Designing a minibinder against craniofacial development protein 2-like

A tryptophan stands out among the hydrophobic side chains on the helices of this site, which lie beside a set of beta strands. The target is craniofacial development protein 2-like from Macrobrachium rosenbergii, possibly a single domain of it, and the binder is a 93-residue miniprotein. Structures and outcomes are computed, not measured: each change is judged by a structure predictor's score for the interface.

Target sequence: MIRIGTLNVGSMTGKSREVAEMMNTRRVDILFVQETRWRGNKAKEIGGGCKLLYSGADENGRSGVGIIVNSELKEKVVEVKRSGSRIMKVKLMLSEEVLNVISAYAPQAGCDEEEKSLFWRELDEVLTSISEERESCIGWRLEWTYRYR

Starting binder sequence: DEDEDEDEDEIEVELEELEFEVDDEDDEDERRRERIPLIIVKDRKGKIKSIAIMPEDGPNNSFFWITLKNKNGGWTLDPDDSELPNAVPLPFN

In silico complex, binder last:
Amino acid sequence: MIRIGTLNVGSMTGKSREVAEMMNTRRVDILFVQETRWRGNKAKEIGGGCKLLYSGADENGRSGVGIIVNSELKEKVVEVKRSGSRIMKVKLMLSEEVLNVISAYAPQAGCDEEEKSLFWRELDEVLTSISEERESCIGWRLEWTYRYR
Amino acid sequence: DEDEDEDEDEIEVELEELEFEVDDEDDEDERRRERIPLIIVKDRKGKIKSIAIMPEDGPNNSFFWITLKNKNGGWTLDPDDSELPNAVPLPFN
Repeated sequence: MIRIGTLNVGSMTGKSREVAEMMNTRRVDILFVQETRWRGNKAKEIGGGCKLLYSGADENGRSGVGIIVNSELKEKVVEVKRSGSRIMKVKLMLSEEVLNVISAYAPQAGCDEEEKSLFWRELDEVLTSISEERESCIGWRLEWTYRYR
Repeated sequence: DEDEDEDEDEIEVELEELEFEVDDEDDEDERRRERIPLIIVKDRKGKIKSIAIMPEDGPNNSFFWITLKNKNGGWTLDPDDSELPNAVPLPFN
């Protein structure tokens, strides 16, 4: 059993310990976080046995995404892929099989069309790289599906 | 079953949108619905290869989660334990 959560933290500064405690209390194994507001592409121990893998905020300190894994899953992460400031993937080697978990923080409807198109293209690449890169048709299907949000 | 080219040429993409009810902080009888899109990529045999969670931009003060269980060597999206809701308020902020 794996519990996968998501949370827009607004900023990770000053919240690392409480986020880790919430994960342990709710038995969430992996937590996707948005708006970390931290620069760089690094990994950090945040207490409670949890580890944060993050992909940097932009030059203005906006955005930033991360994936927090609990102590049990830390040793099972075999790959981390960062794609732009909005998408991260972790590959888990679980006793039963490999599982890829992707956090994808979609841009707001008001963002530039270029930024939105880039996001869907990057997401398509992340998804298809798991299945081999013969077809890159998923991105336009996703954009079409979610156009009326 | 072997590594056949069929798996390379066909993936199944499932698009789901999970809805969560959370209490409105300003109105105890009002509930807000939060929607979290999921993208589930399966191989031809129906096994989940990957799952993507696409939270929307915007403030939230709720902690959402989904549960995956392994059945017969495959991961499936499964209802969470009835004791814990899939969305709870955070103890901070």

Each design makes several replacements in the binder and is compared with the running best, initially the starting sequence.

1. Methionine 54 to valine, asparagine 60 to lysine and tryptophan 65 to glutamate leave the score about level. In the loop after binder strand 3, Val54 keeps the methionine's contact with target Ala104 and Trp120, trading Tyr146 for Phe119 and Leu123. On binder strand 4, Glu65 exchanges packing against target Arg3 and Val28 for a salt bridge to Arg3. Loop residue Lys60 finds no steady partner, and binder Ile53 loses its backbone pairing with the target. Gains and losses may cancel, and the starting sequence stays.

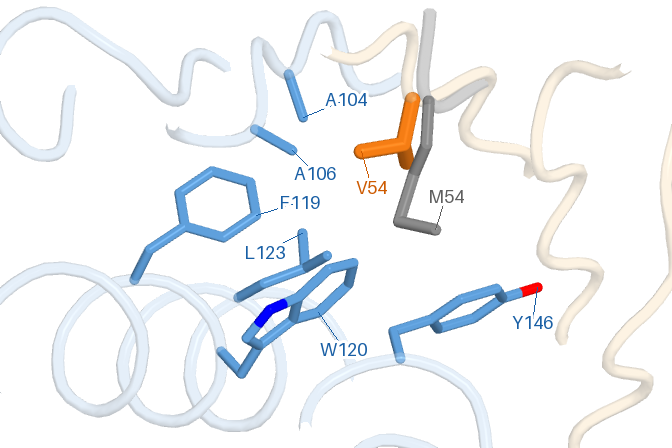
Methionine 54 to valine near target Ala104, Phe119, Trp120 and Leu123, with the old side chain gray, the new one orange and target residues blue. The close-ups each come from a single predicted structure, whose polar contacts are dashed; the text goes by what most predictions agree on, which may be fewer bonds.

2. Valine 41 to asparagine, glycine 58 to tryptophan, asparagine 70 to tyrosine and tryptophan 75 to tyrosine are predicted to be tolerated, with no gain. Binder Trp58 keeps its loop's hydrogen bond to target Asn8 and adds contact with Thr6, Leu7 and Gln34. On binder strand 5, Tyr75 still covers target Ile2 and Leu94 but trades Leu99 for Glu97. Binder positions 41 and 70 only graze the target before and after. The added bulk brings no net benefit, and nothing is kept.

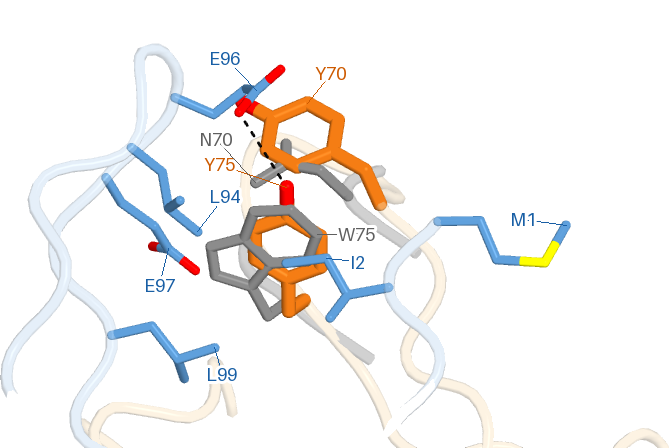
Tryptophan 75 to tyrosine and asparagine 70 to tyrosine, with target Ile2, Leu94, Glu96, Glu97 and Leu99.

3. With methionine 54 to valine, phenylalanine 63 to leucine and proline 91 to asparagine, the design is superior by the score. Binder Val54 again sits against target Ala104, Phe119, Trp120 and Leu123, a good chemical match for a compact hydrophobe. On binder strand 4, Leu63 retains target Met22 but gives up Arg26, Val28 and Leu31. Loop position 91 has no steady contact either way. Design 1 shares the valine without gaining, and the contacts do not single out a cause. All three replacements enter the running best.

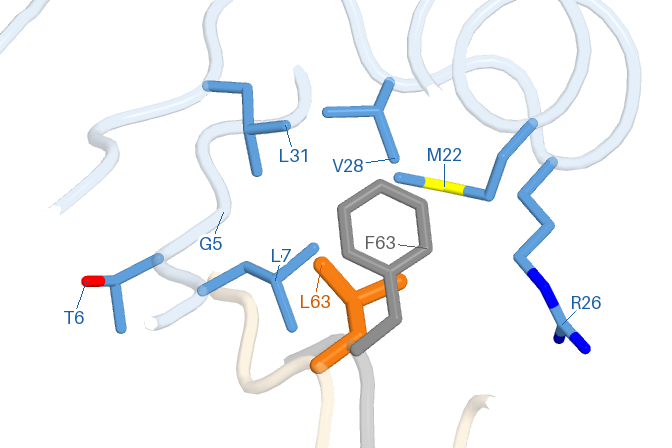
Phenylalanine 63 to leucine beside target Met22, Arg26, Val28 and Leu31.

4. Serine 50 to alanine, isoleucine 51 to leucine and phenylalanine 64 to isoleucine make little difference to the score. On binder strand 3, Ala50 rests on target Asn100 and Ile130, which the serine only brushes. Its neighbor Leu51 shifts from target Val101 to Ile4 and Phe32 while keeping the backbone pairing. Binder Ile64 loses its packing on target Thr6 but keeps the backbone bond. Conservative changes seem acceptable where strand pairing survives, though none is adopted.

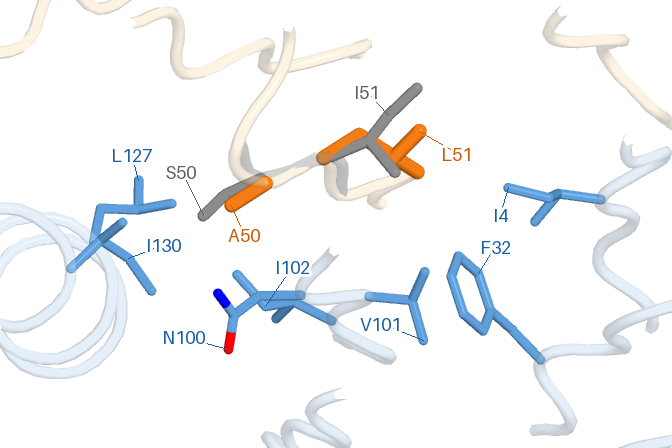
Isoleucine 51 to leucine and serine 50 to alanine, with target Ile4, Phe32, Asn100, Ile102 and Ile130.

5. Proline 55 to alanine, threonine 67 to asparagine and valine 88 to isoleucine are predicted to be neutral. Binder Ala55 preserves the loop's contacts with target Gln34 and Ala106 and adds a backbone bond to Ala104, plausibly through the amide hydrogen that proline lacks. On strand 4, binder Asn67 stays against target Met1 and hydrogen bonds to Arg3. On strand 6, binder Ile88 meets target Arg26 as the valine does. Binder Glu56 loses its hold on target Gln108 and Ala109, perhaps offsetting the gains. Design 3 remains the running best.

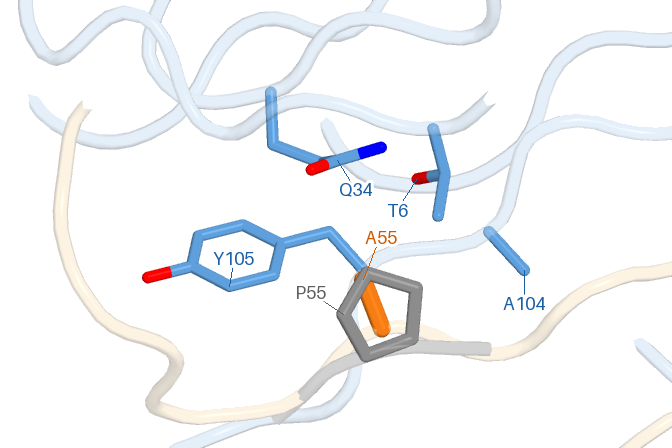
Proline 55 to alanine near target Gln34, Ala104 and Tyr105.

6. Tryptophan 65 to lysine, threonine 67 to asparagine and glutamate 83 to leucine give a design that is inferior by the score. Where the binder's tryptophan lies against target Arg3, Lys65 now puts one positive charge beside another. Binder Asn67 touches target Met1 and Arg3, and loop position 83 has no steady partner before or after. Since design 5 tolerates the asparagine, repulsion from the lysine is the likeliest explanation. The set is dropped.

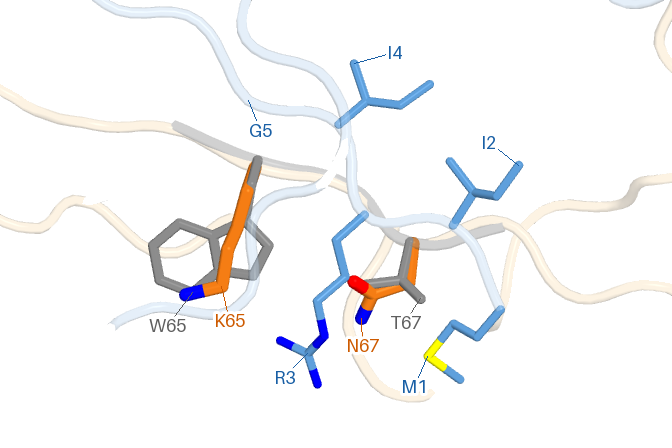
Tryptophan 65 to lysine and threonine 67 to asparagine along target Met1 to Gly5.

7. Isoleucine 11 to leucine, asparagine 60 to lysine and serine 62 to threonine are predicted to be advantageous. Binder Lys60 reaches target Gly10, where the asparagine only skims Asn8, although it also nears the like charge of Arg37. Binder Thr62 on strand 4 remains in light contact, and loop position 11 has no steady partner. Between 60 and 62, binder Asn61 gains backbone pairing with target Asn8. A better seated loop may be the reason, but no one replacement can be credited. This becomes the running best.

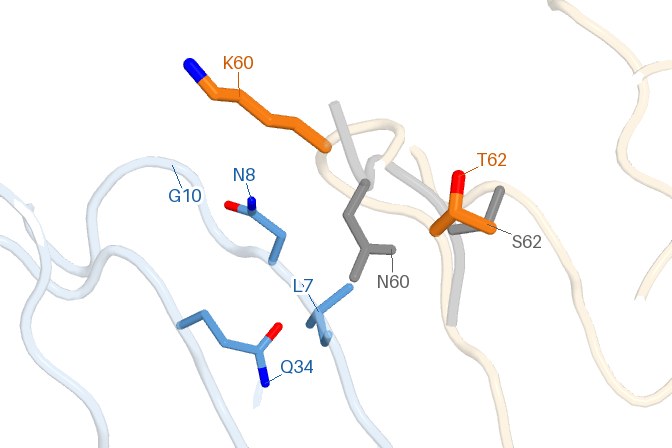
Asparagine 60 to lysine and serine 62 to threonine, with target Leu7, Asn8, Gly10 and Gln34.

8. The score hardly moves with arginine 35 to methionine, serine 50 to threonine and valine 54 to threonine. Binder Thr54 keeps target Ala104 but lets go of Phe119, Trp120 and Leu123, as might be expected when a hydroxyl replaces a methyl beside hydrophobic residues. Binder Thr50 sits more firmly on target Asn100 and Ile102, while position 35 on strand 2 makes no steady contact. Either the lost packing is compensated or it is not essential. Nothing carries forward.

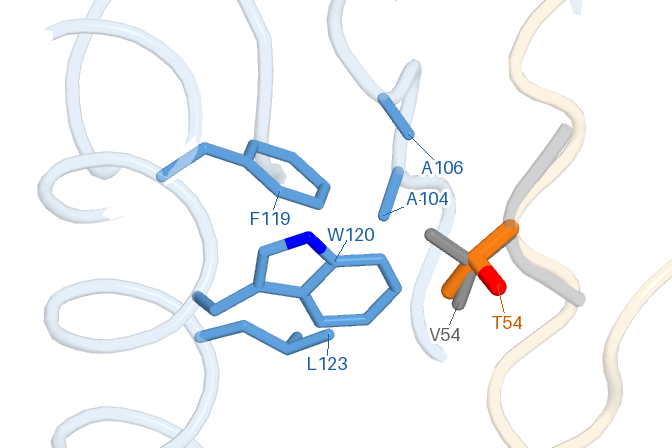
Valine 54 to threonine beside target Ala104, Phe119, Trp120 and Leu123.

9. Leucine 15 to glutamate, valine 41 to leucine and threonine 67 to asparagine are tolerated in the prediction, without improving it. On binder strand 1, Glu15 gives up target Leu142 and only brushes Arg141. On strand 2, the longer binder Leu41 spans target Leu127 and Ile130, where valine reaches only Leu127. Binder Asn67 again hydrogen bonds to target Arg3. Hydrophobic contact gained in one place may balance that lost in another, and design 7 stands.

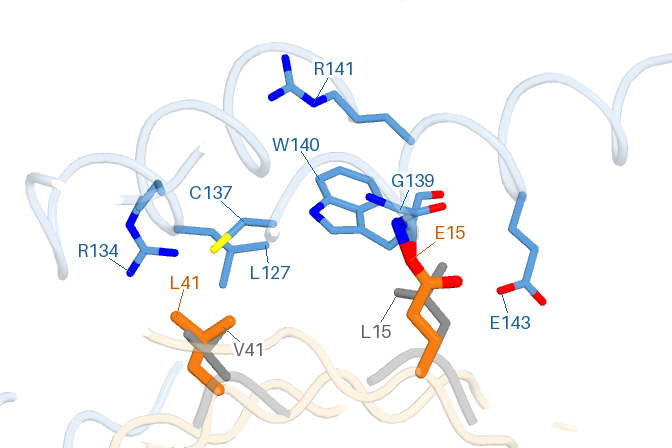
Leucine 15 to glutamate and valine 41 to leucine, with target Leu127, Trp140 and Arg141.

10. Valine 13 to glutamate, aspartate 29 to serine, isoleucine 51 to glutamate and tryptophan 65 to proline are predicted to be severely damaging. The binder takes a different pose. Its Glu13 loses target Ile138, and its Glu51 loses both Val101 and the pairing with Asn100 and Ile102. Binder Pro65 still touches target Arg3, and loop position 29 remains without a steady partner. Charges at hydrophobic positions and a proline within a strand could each be responsible. All are discarded.

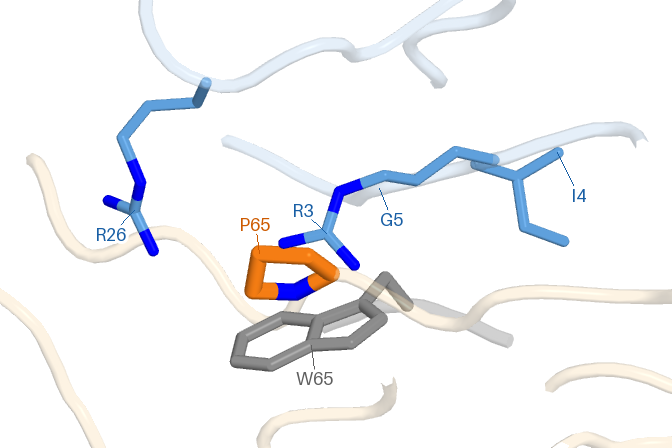
Tryptophan 65 to proline near target Arg3, Ile4, Gly5 and Arg26.

11. After isoleucine 53 to valine, proline 59 to leucine and leucine 63 to glutamine, the design is far inferior by the score. Binder Val53 on strand 3 keeps target Thr6 and Phe32, and loop position 59 still only grazes Asn8. Binder Gln63 leaves target Met22 for Leu7, and the binder's Glu56 and Lys60 lose packing nearby. A polar amide may suit the Met22 surface poorly, but these modest contact changes do not fully explain so large a fall. The running best is unchanged.

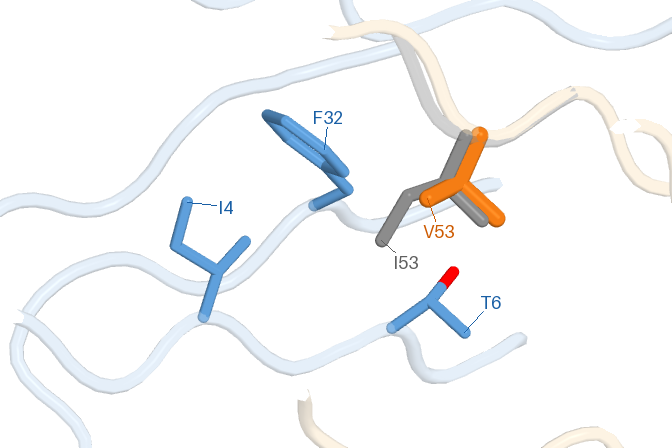
Isoleucine 53 to valine against target Ile4, Thr6 and Phe32.

12. Leucine 11 to phenylalanine, valine 13 to leucine and glutamate 56 to aspartate score on a par with the running best. Binder Phe11 reaches target Ser131, Glu132 and Ile138 where leucine has no steady contact, and binder Leu13 stays on Ile138. The shorter binder Asp56 retains target Ala106 but loses Gln108 and the hydrogen bond to the Ala109 backbone. Extra packing may offset the lost reach. These replacements are not kept.

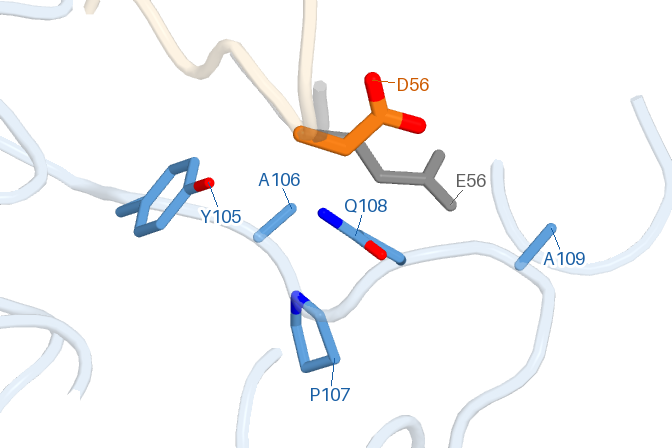
Glutamate 56 to aspartate beside the target loop from Tyr105 to Ala109.

13. Lysine 49 to tyrosine, isoleucine 51 to arginine and proline 55 to valine prove heavily damaging in the prediction. The pose shifts, and binder strand 3 abandons target Asn100 and Ile102. Binder Tyr49 now meets target Arg134 and Glu135, and binder Arg51 pairs with Cys137 and Gly139. Binder Val55 moves from target Gln34 and Ala106 to Trp140 and Arg141. As in design 10, a charge at 51 accompanies lost strand pairing, which suggests a cause without isolating it. Design 7 holds.

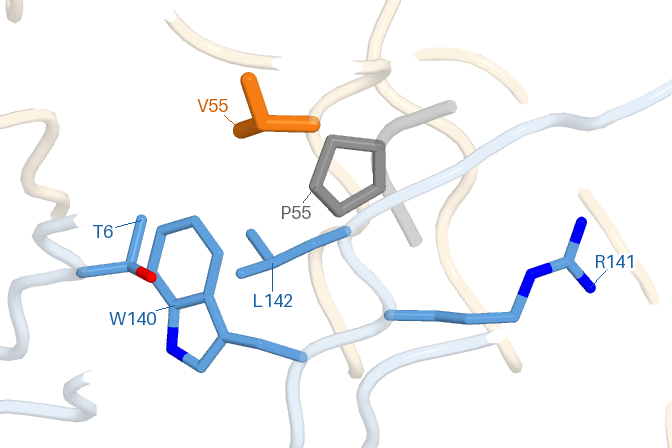
Proline 55 to valine with target Thr6, Trp140, Arg141 and Leu142, the earlier binder laid onto this design's pose.

14. Glutamate 28 to proline, valine 41 to leucine, glycine 58 to proline and phenylalanine 64 to isoleucine make a design that is superior by the score. Binder Pro58 packs against target Asn8 and Tyr105 and makes a backbone hydrogen bond to Asn8, which the glycine only brushes. Binder Leu41 adds target Ile130 to Leu127, binder Ile64 preserves the contacts with target Thr6, and loop position 28 has no steady partner. Leu41 and Ile64 each appear earlier in neutral designs, so loop stiffening by proline is a plausible but unproven contributor. All four join the running best.

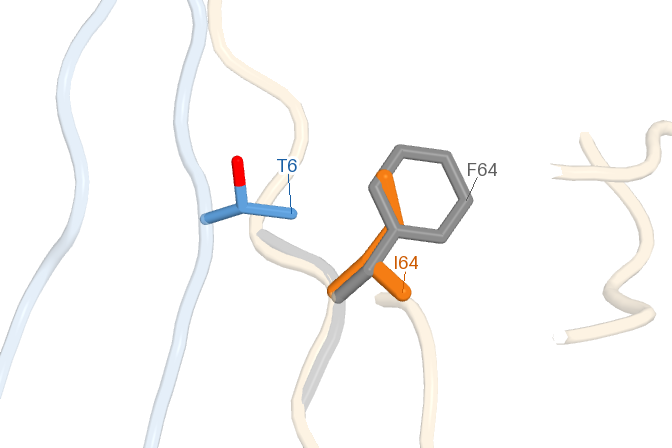
Phenylalanine 64 to isoleucine next to target Thr6.

15. Serine 50 to alanine, tryptophan 65 to glutamate and threonine 76 to valine are predicted to be tolerated and no more. Binder Ala50 adds target Asn100 to the serine's contact with Ile130, and position 76 on strand 5 makes no steady contact. Binder Glu65 again swaps packing on target Arg3 for a salt bridge. Together with designs 1 and 6, this suggests that the arginine accepts an aromatic or acidic neighbor more readily than a basic one. The set is left behind.

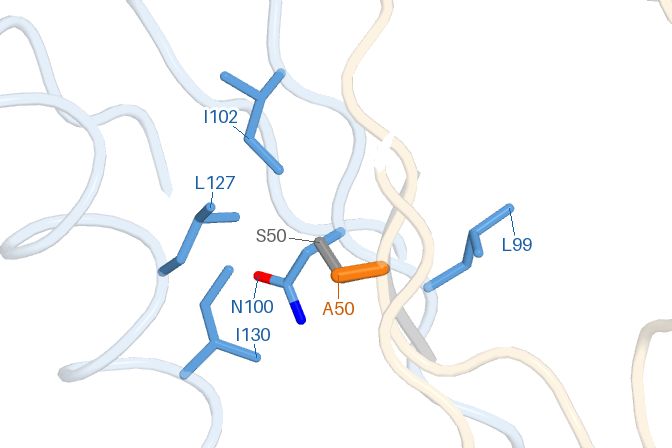
Serine 50 to alanine near target Asn100, Ile102, Leu127 and Ile130.

16. No real change in the score follows proline 37 to threonine, isoleucine 51 to leucine and threonine 67 to aspartate. On binder strand 2, Thr37 loses the proline's contact with target Tyr146. Binder Leu51 maintains the pairing with target Asn100 and Ile102, and binder Asp67 keeps target Met1 while forming a salt bridge to Arg3. That charge pair may make up for lost packing, including some at binder positions 54 and 55. Design 14 stays in place.

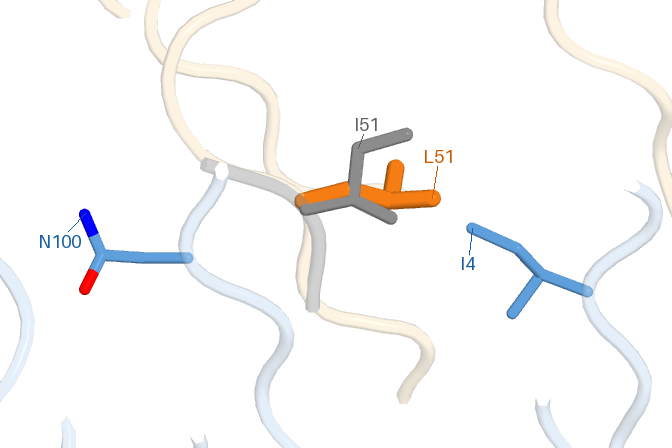
Isoleucine 51 to leucine with target Ile4 and Asn100.

17. Leucine 41 to phenylalanine, serine 50 to proline and proline 55 to isoleucine are markedly inferior by the score. Binder Phe41 keeps target Leu127 but trades Ile130 for Trp140, and binder Pro50 adds target Asn100 to Ile130. Binder Ile55 gains target Thr6, Ala104 and Tyr105, while binder Leu11 and Val13 lose their earlier partners. The added contacts give no hint of the fall. Proline may distort strand 3, or the larger side chains may crowd the interface. None is retained.

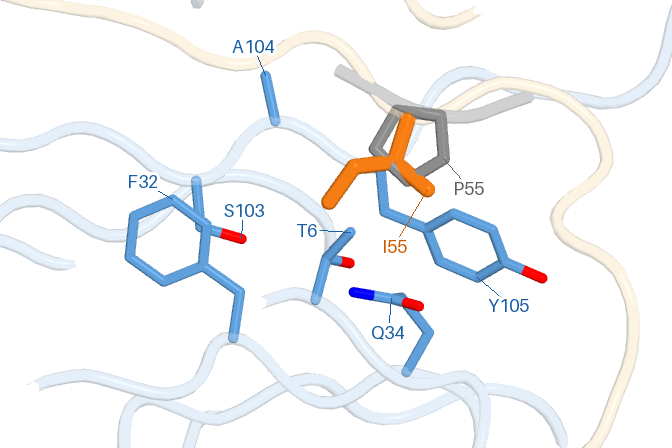
Proline 55 to isoleucine among target Thr6, Gln34, Ala104 and Tyr105.

18. Isoleucine 39 to leucine, threonine 62 to leucine and leucine 68 to valine are predicted to be very damaging. The model cannot place this binder reliably, so there are no new contacts to read. In the running best, binder Ile39 on strand 2 rests on target Leu127. On strand 4, binder Thr62 lightly touches target Thr6 and Leu7, and binder Leu68 pairs with target Ile2 and packs against Ile4. Crowding at 62 or lost reach at 68 is possible, but the cause is unresolved. The set is rejected.

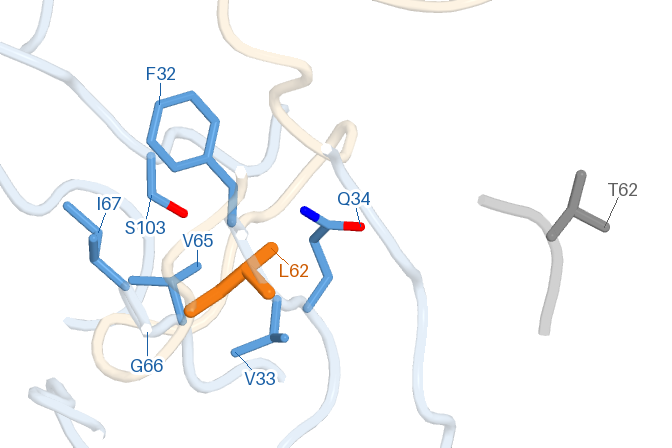
Threonine 62 to leucine near target Phe32, Val33 and Gln34, the variant laid onto the earlier design's pose.

The best design overall is design 14, which accumulates the replacements of designs 3, 7 and 14. It is far superior to the start by the score, and its interface is predicted with confidence.

Final binder sequence: DEDEDEDEDELEVELEELEFEVDDEDDPDERRRERIPLIILKDRKGKIKSIAIVPEDPPKNTLIWITLKNKNGGWTLDPDDSELPNAVPLNFN

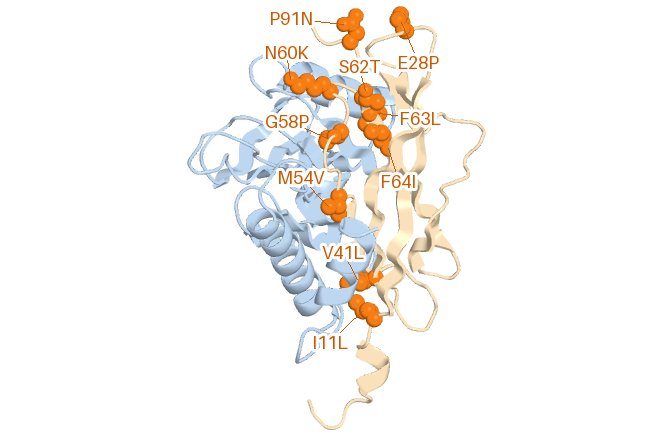
The final complex, with the target pale blue, the binder pale orange and side chains that differ from the start as orange spheres.

The predictions favor a binder that pairs its backbone with the target's strands. Binder positions 49 and 51 bond to target Asn100 and Ile102, while binder positions 64, 66 and 68 bond to target Thr6, Ile4 and Ile2. Isoleucine or leucine suits binder position 51, and serine, alanine or threonine suits 50.

Around this pairing, the favored side chains are mostly hydrophobic and moderate in size: binder Val54 against target Phe119, Trp120 and Leu123, binder Ile39 and Leu41 against target Leu127, and binder Leu63 against target Met22. In the loop, proline or alanine fits binder position 55, and the binder's Pro58 and Asn61 hold target Asn8. Beside target Arg3, tryptophan or glutamate is accepted at binder position 65, and threonine, asparagine or aspartate at 67.

The predictions disfavor designs with a charge at binder position 51, lysine at 65, proline at strand positions 50 or 65, valine or isoleucine at 55, glutamine at 63, or the combined replacements at 39, 62 and 68. Each of these comes with other changes, so the warnings are inferences about predicted binding.